An antibody Fv against an XRE family transcriptional regulator from Mesorhizobium

A single cysteine occurs in the target, an XRE family transcriptional regulator from Mesorhizobium (possibly one domain of it), and it lay within the site studied here, two helical stretches joined by a short loop. All structures were computed, and every effect reported rests on an assessment of the modelled interface, with nothing measured.

Target sequence: MVELLNLEMAVARQRAKRAELSLNQAKTMLDGKHGLAISLALCSRIRAGQARAQAARRRLLKITPIEESRP

Starting Fv: VH: QVQLQQPGAELVKPGTSMKLSCKASGYTFTDYLMHWVKQRPGQGLEWIGMIYPLVGSTKYNENFKSKATLTVDKSSSTAYMQFSSLTSEDSAVYYCVRLPVDTGSGSYTFDYWGQGTTLTVSS VL: DIVLTQSPASLAVSLGQRATISCRASESVSYDGINVLHWYQQKPGQPPKLLIFRASNLESGIPVRFSGSGSRTDFTLTINPVEADDVATYYCHQLKDYPLTFGSGTKLEIK

Residues are numbered sequentially along each chain, without an antibody numbering scheme. Those labelled heavy-chain or light-chain belong to the Fv, and all others to the target. Each candidate was built on the best design so far, the incumbent, and compared with it.

(1) Heavy-chain L54G with P100Y appeared, in the prediction, to compromise binding severely. Heavy-chain Leu54, in CDR-H2, had rested against Arg47 and Gln50, while heavy-chain Pro100, in CDR-H3, only grazed Leu40. The candidate could not be placed reliably, so its contacts were unknown. Glycine offers no side chain for packing, and replacing proline may have reshaped the loop.

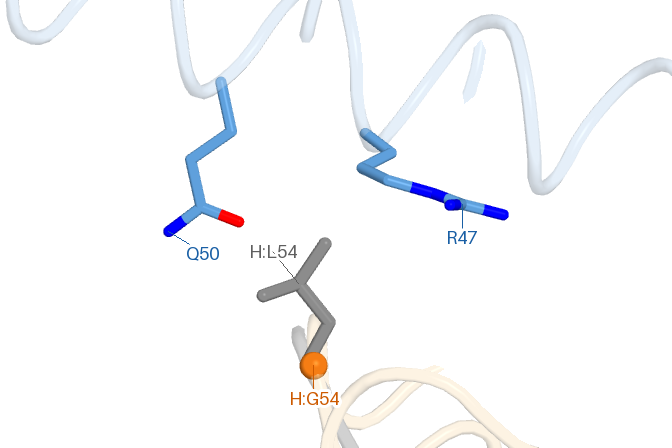
Heavy-chain L54G overlaid on the earlier pose beside Arg47 and Gln50, with the old side chain gray, the new orange and target residues blue. Here and below, any dashes link polar atoms that lie close in one sampled model; the discussion ignores those that don't recur across predictions.

(2) Binding after light-chain L95I and K96N, both in CDR-L3, was predicted to deteriorate. Light-chain Ile95 still met Leu36, but light-chain Asn96 lacked the backbone-to-backbone hydrogen bond that lysine had made with that residue. Since this bond involves no side chain, its loss suggested a small displacement of the loop.

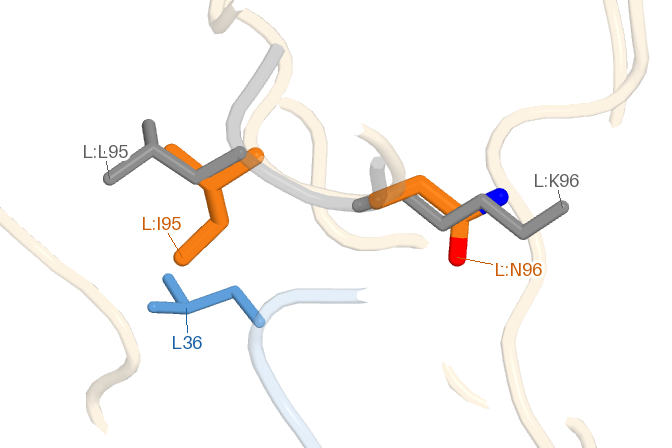
Light-chain K96N and L95I beside Leu36.

(3) Introduced together, heavy-chain L33R, Y52L, P100T and Y108H greatly loosened predicted binding and left no dependable pose. Heavy-chain Leu33 had covered Leu40, and heavy-chain Tyr108 had spanned Leu36, Ala37 and Leu40. Heavy-chain Tyr52 had lain against Cys43 and Ile46, hydrogen-bonding to the cysteine's backbone. Arginine and histidine plausibly suited this nonpolar surface poorly, although no single change could be blamed.

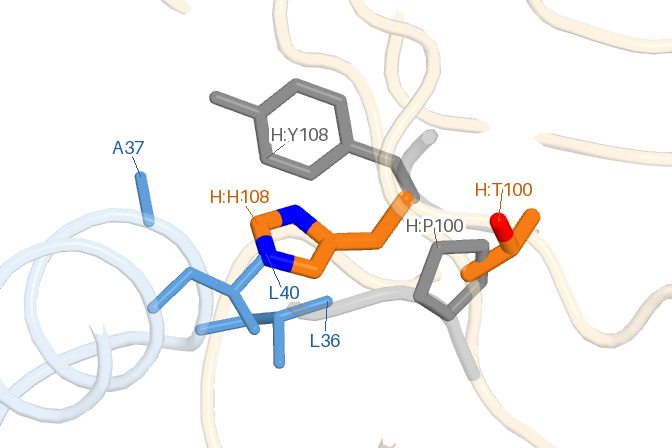
Heavy-chain Y108H and P100T overlaid on the earlier pose beside Leu36, Ala37 and Leu40.

(4) Heavy-chain S107P with light-chain Y31F, K96Y and D97E appeared to impair modelled binding badly. Light-chain Tyr31 had touched Ala37 and light-chain Lys96 had bonded to the Leu36 backbone, whereas the other two positions made little or no contact. With no trustworthy pose, the contacts could not explain the result.

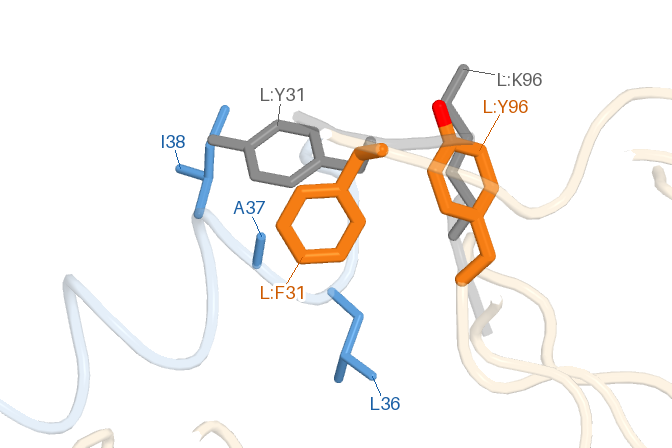
Light-chain K96Y and Y31F beside Leu36, Ala37 and Ile38.

(5) With light-chain Y31L and Y98L, predicted binding declined. Light-chain Leu31 retained the contact with Ala37. Light-chain Tyr98 had lain along His34, Gly35, Leu36 and Ser39, hydrogen-bonding to the serine, but its replacement reached only Gly35 and Leu36. The backbone bond from light-chain Lys96 also disappeared, so leucine may have supported this edge of the interface less well than a flat ring.

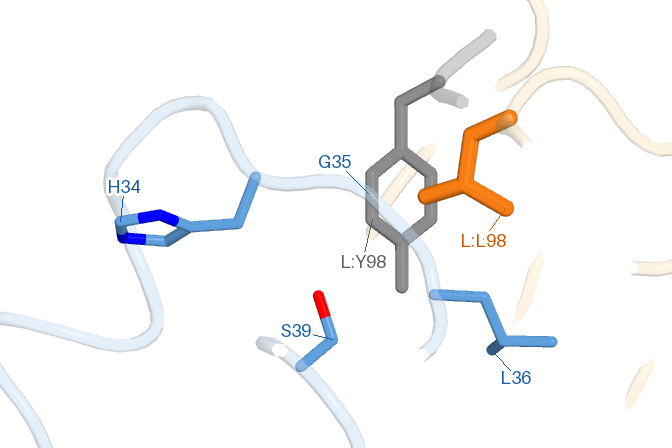
Light-chain Y98L beside His34, Gly35, Leu36 and Ser39.

(6) Engineered into the incumbent, heavy-chain Y52P and Y108V weakened computed binding. Heavy-chain Pro52 kept Cys43 but lost Ile46 and the hydrogen bond, and heavy-chain Val108 reached only Leu40. Both smaller residues covered less hydrophobic surface, which gains elsewhere, including a hydrogen bond from heavy-chain Ser57 to Asp31, apparently did not offset.

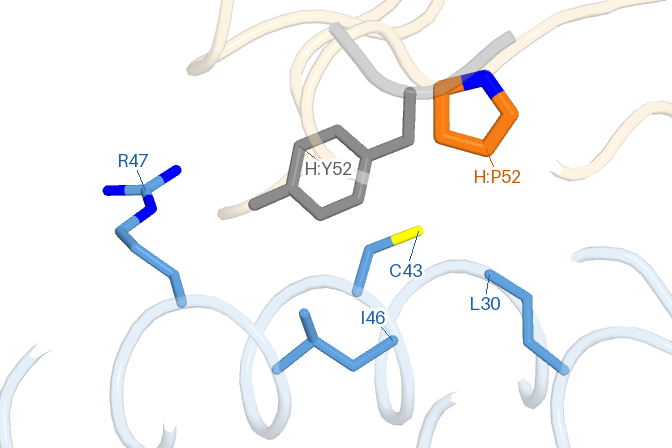
Heavy-chain Y52P beside Leu30, Cys43, Ile46 and Arg47.

(7) Heavy-chain L54E with S57R appeared to boost predicted binding, and this candidate became the incumbent. Heavy-chain Ser57 had scarcely reached Lys27 and Leu30. The longer arginine lay against both, hydrogen-bonded to the Lys27 backbone and formed a salt bridge with the target's Asp31. Heavy-chain Glu54 kept Gln50 but gave up packing with Arg47, making the arginine the likelier source of the gain, although it was not tested alone.

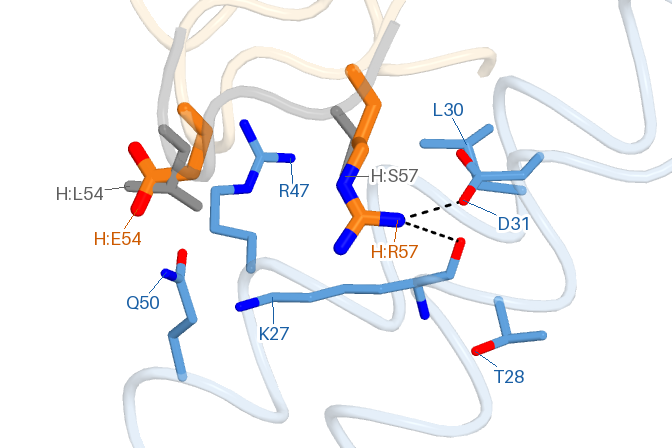
Heavy-chain S57R and L54E beside Lys27, Leu30, Asp31, Arg47 and Gln50.

(8) Binding after heavy-chain L33F and Y52E was predicted to fall sharply, and the pose became uncertain. Glutamate would have brought a charge to Cys43 and Ile46, where a ring had lain, and phenylalanine may have crowded Leu40.

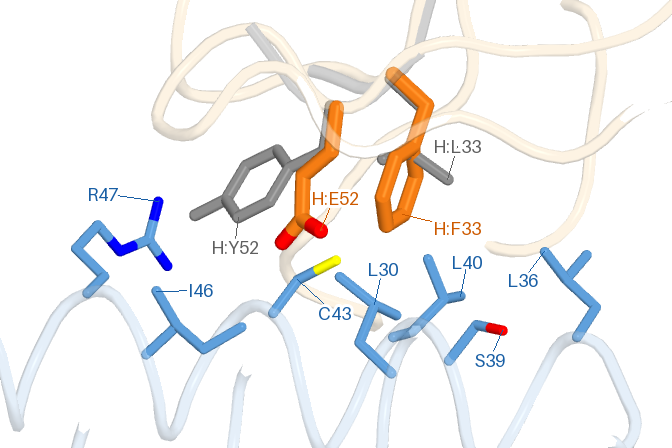
Heavy-chain L33F and Y52E overlaid on the earlier pose near Leu40, Cys43 and Ile46.

(9) Heavy-chain V55T, R57T and L99F, combined with light-chain Y98I, greatly loosened modelled binding, yielding no credible pose. Threonine could not have reproduced the salt bridge to Asp31. The candidate also added a hydroxyl where heavy-chain Val55 had met Lys27 and Ile46, enlarged heavy-chain Leu99 beside Leu40, and removed the ring beside Gly35.

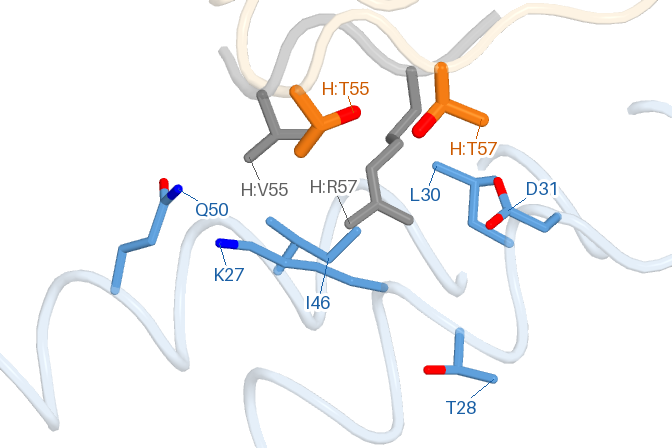
Heavy-chain R57T and V55T near Lys27, Leu30, Asp31 and Ile46.

(10) Heavy-chain R57D with light-chain Y31L, L95G and Y98I appeared to compromise predicted binding severely. No reliable pose emerged, but aspartate would be expected to repel Asp31, and glycine would remove a side chain that had pressed against Leu36.

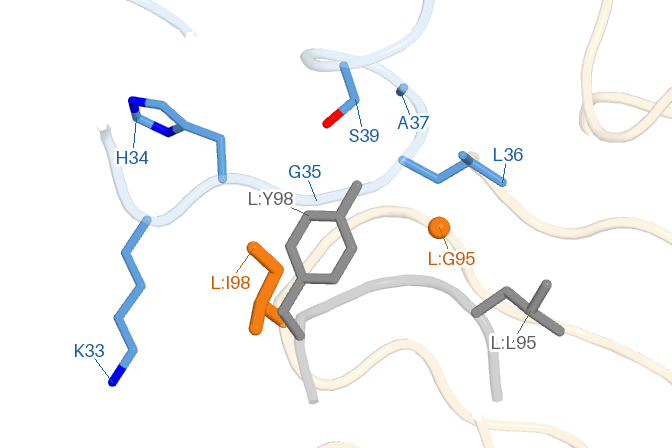
Light-chain Y98I and L95G near His34, Gly35, Leu36 and Ser39.

(11) After heavy-chain V101F and light-chain Y98F, computed binding deteriorated greatly. The Fv shifted on the target, and heavy-chain Phe101 met Met29 as well as Cys43, the valine's former partner. Light-chain Phe98 touched only Gly35 and Leu36. The salt bridge from heavy-chain Asp31 to Arg47 was lost, as were the contact of heavy-chain Leu33 with Leu40 and the hydrogen bond to Cys43. The added bulk beside the cysteine may have forced this rearrangement.

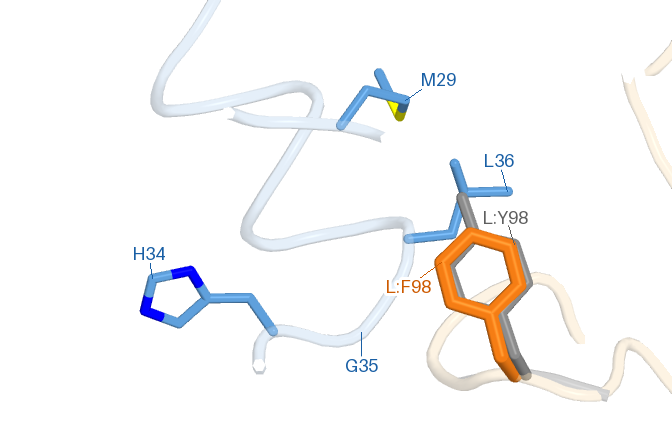
Light-chain Y98F, with the old Fv overlaid on the new pose, beside Met29, His34, Gly35 and Leu36.

(12) Introduced into the incumbent, heavy-chain F29L, R57D and S107L with light-chain L95G greatly weakened predicted binding, and the placement was again uncertain. Heavy-chain Phe29 and Ser107 had made no steady contact. The other two changes recurred from the tenth candidate, consistent with charge repulsion at Asp31 or lost packing at Leu36.

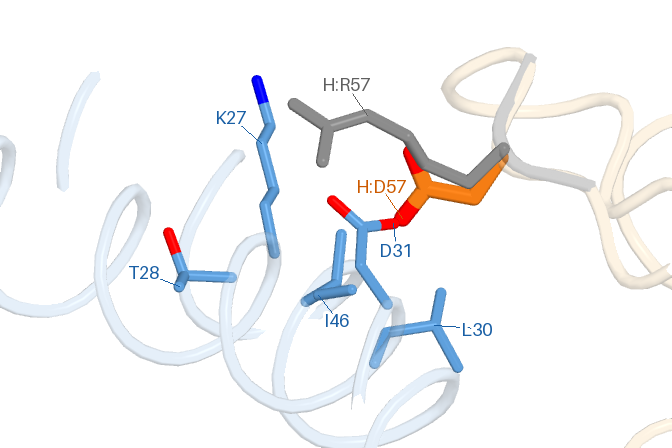
Heavy-chain R57D overlaid on the earlier pose near Lys27, Leu30 and Asp31.

(13) Light-chain L95F with Y98H appeared to damage modelled binding heavily, leaving no dependable pose. Both positions had contacted Leu36. Phenylalanine may have been too large there, or histidine too small and polar.

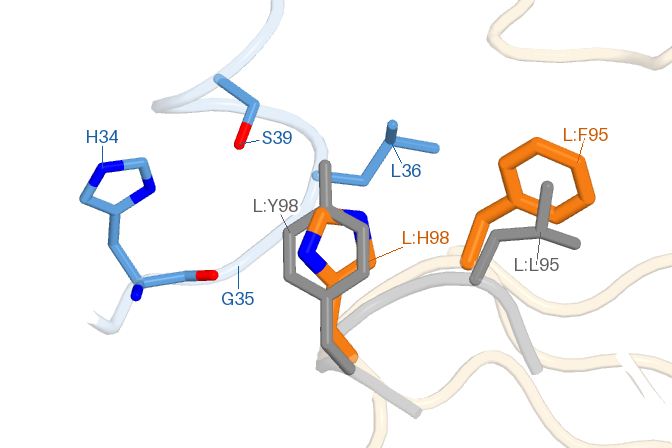
Light-chain Y98H and L95F beside His34, Gly35, Leu36 and Ser39.

(14) Binding after heavy-chain Y52W and light-chain Y98I was predicted to drop steeply, with the pose unresolved. Tryptophan might have overfilled the space beside Cys43 and Ile46, but the isoleucine had featured in two other severe declines and was equally suspect.

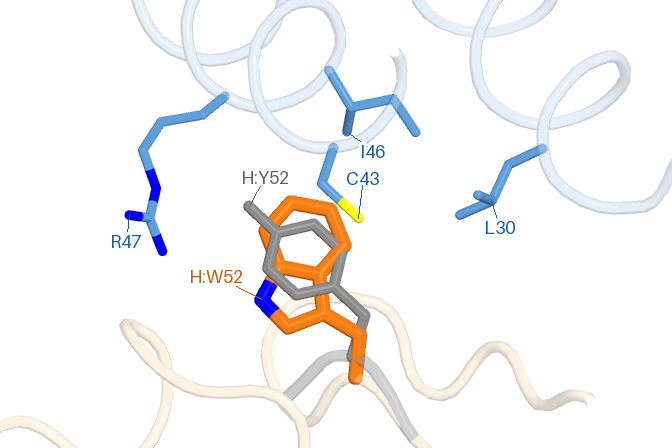
Heavy-chain Y52W beside Leu30, Cys43, Ile46 and Arg47.

(15) Together, heavy-chain Y52F, E54L and Y108I with light-chain Y98F tightened predicted binding, and all four were carried forward. Heavy-chain Leu54 regained Arg47, and heavy-chain Ile108 reached Leu36 in addition to Ala37 and Leu40. Heavy-chain Phe52 still covered Cys43 and Ile46, while light-chain Phe98 lay on Gly35, Leu36 and Ser39 but left His34. Both tyrosine hydrogen bonds were lost, as was that from heavy-chain Arg57 to Lys27, so improved nonpolar packing probably outweighed them. The tolerance of light-chain Y98F here also pointed to heavy-chain V101F as the likelier problem in the eleventh candidate.

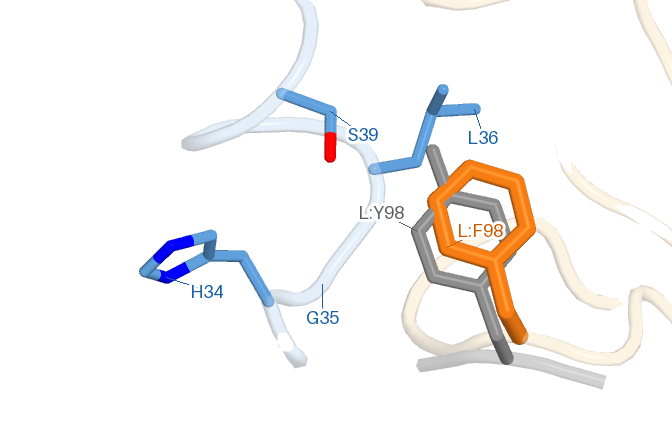
Light-chain Y98F beside His34, Gly35, Leu36 and Ser39.

(16) Heavy-chain D31S, F52M, D102F and I108T appeared to compromise computed binding severely. Heavy-chain Ser31 reduced the Arg47 salt bridge to a hydrogen bond, and heavy-chain Thr108 lost Leu36 and Ala37. Heavy-chain Met52 retained Cys43 and Ile46, while heavy-chain Phe102 only brushed Ser44. The lost charge pair and diminished hydrophobic cover were the most plausible causes.

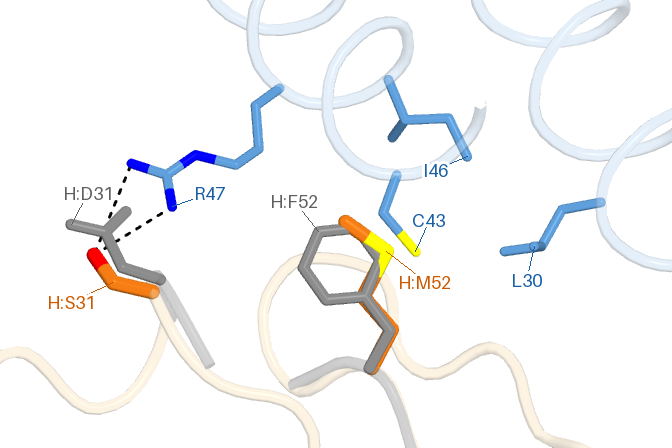
Heavy-chain F52M and D31S beside Leu30, Cys43, Ile46 and Arg47.

The fifteenth candidate was therefore the best overall, differing from the start by heavy-chain Y52F, S57R and Y108I and light-chain Y98F. Its predicted binding was far better than that of the starting Fv, and its interface was modelled with moderate confidence.

Final Fv: VH: QVQLQQPGAELVKPGTSMKLSCKASGYTFTDYLMHWVKQRPGQGLEWIGMIFPLVGRTKYNENFKSKATLTVDKSSSTAYMQFSSLTSEDSAVYYCVRLPVDTGSGSITFDYWGQGTTLTVSS VL: DIVLTQSPASLAVSLGQRATISCRASESVSYDGINVLHWYQQKPGQPPKLLIFRASNLESGIPVRFSGSGSRTDFTLTINPVEADDVATYYCHQLKDFPLTFGSGTKLEIK

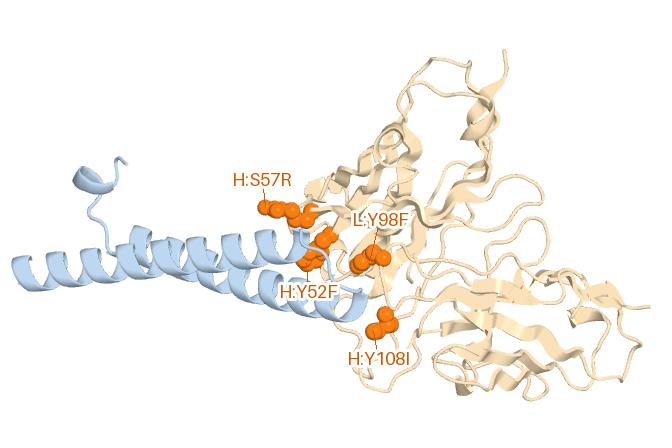
The final complex, with the target pale blue, the Fv pale orange and side chains that differ from the start as orange spheres.

For this target, the predictions favored a closely fitted nonpolar centre flanked by two salt bridges. Leu36, Ala37 and Leu40 were best covered by leucines at heavy-chain 33 and 99 and light-chain 95, isoleucine at heavy-chain 108 and tyrosine at light-chain 31. Cys43 and Ile46 suited a six-membered ring at heavy-chain 52, with compact valines at heavy-chain 55 and 101. A similar ring at light-chain 98 lay along Gly35, Leu36 and Ser39, and neither ring required a hydroxyl. At the margins, heavy-chain Arg57 paired with the target's Asp31, and heavy-chain Asp31 with Arg47, beside the packing of heavy-chain Leu54.

The predictions disfavored polar or charged groups on the nonpolar centre, extra bulk in place of its leucines and valines, side chains too short to span it, an acid facing the target's Asp31, and disturbance of the backbone bond between light-chain Lys96 and Leu36. Because every candidate combined several changes, each of these preferences remained an inference.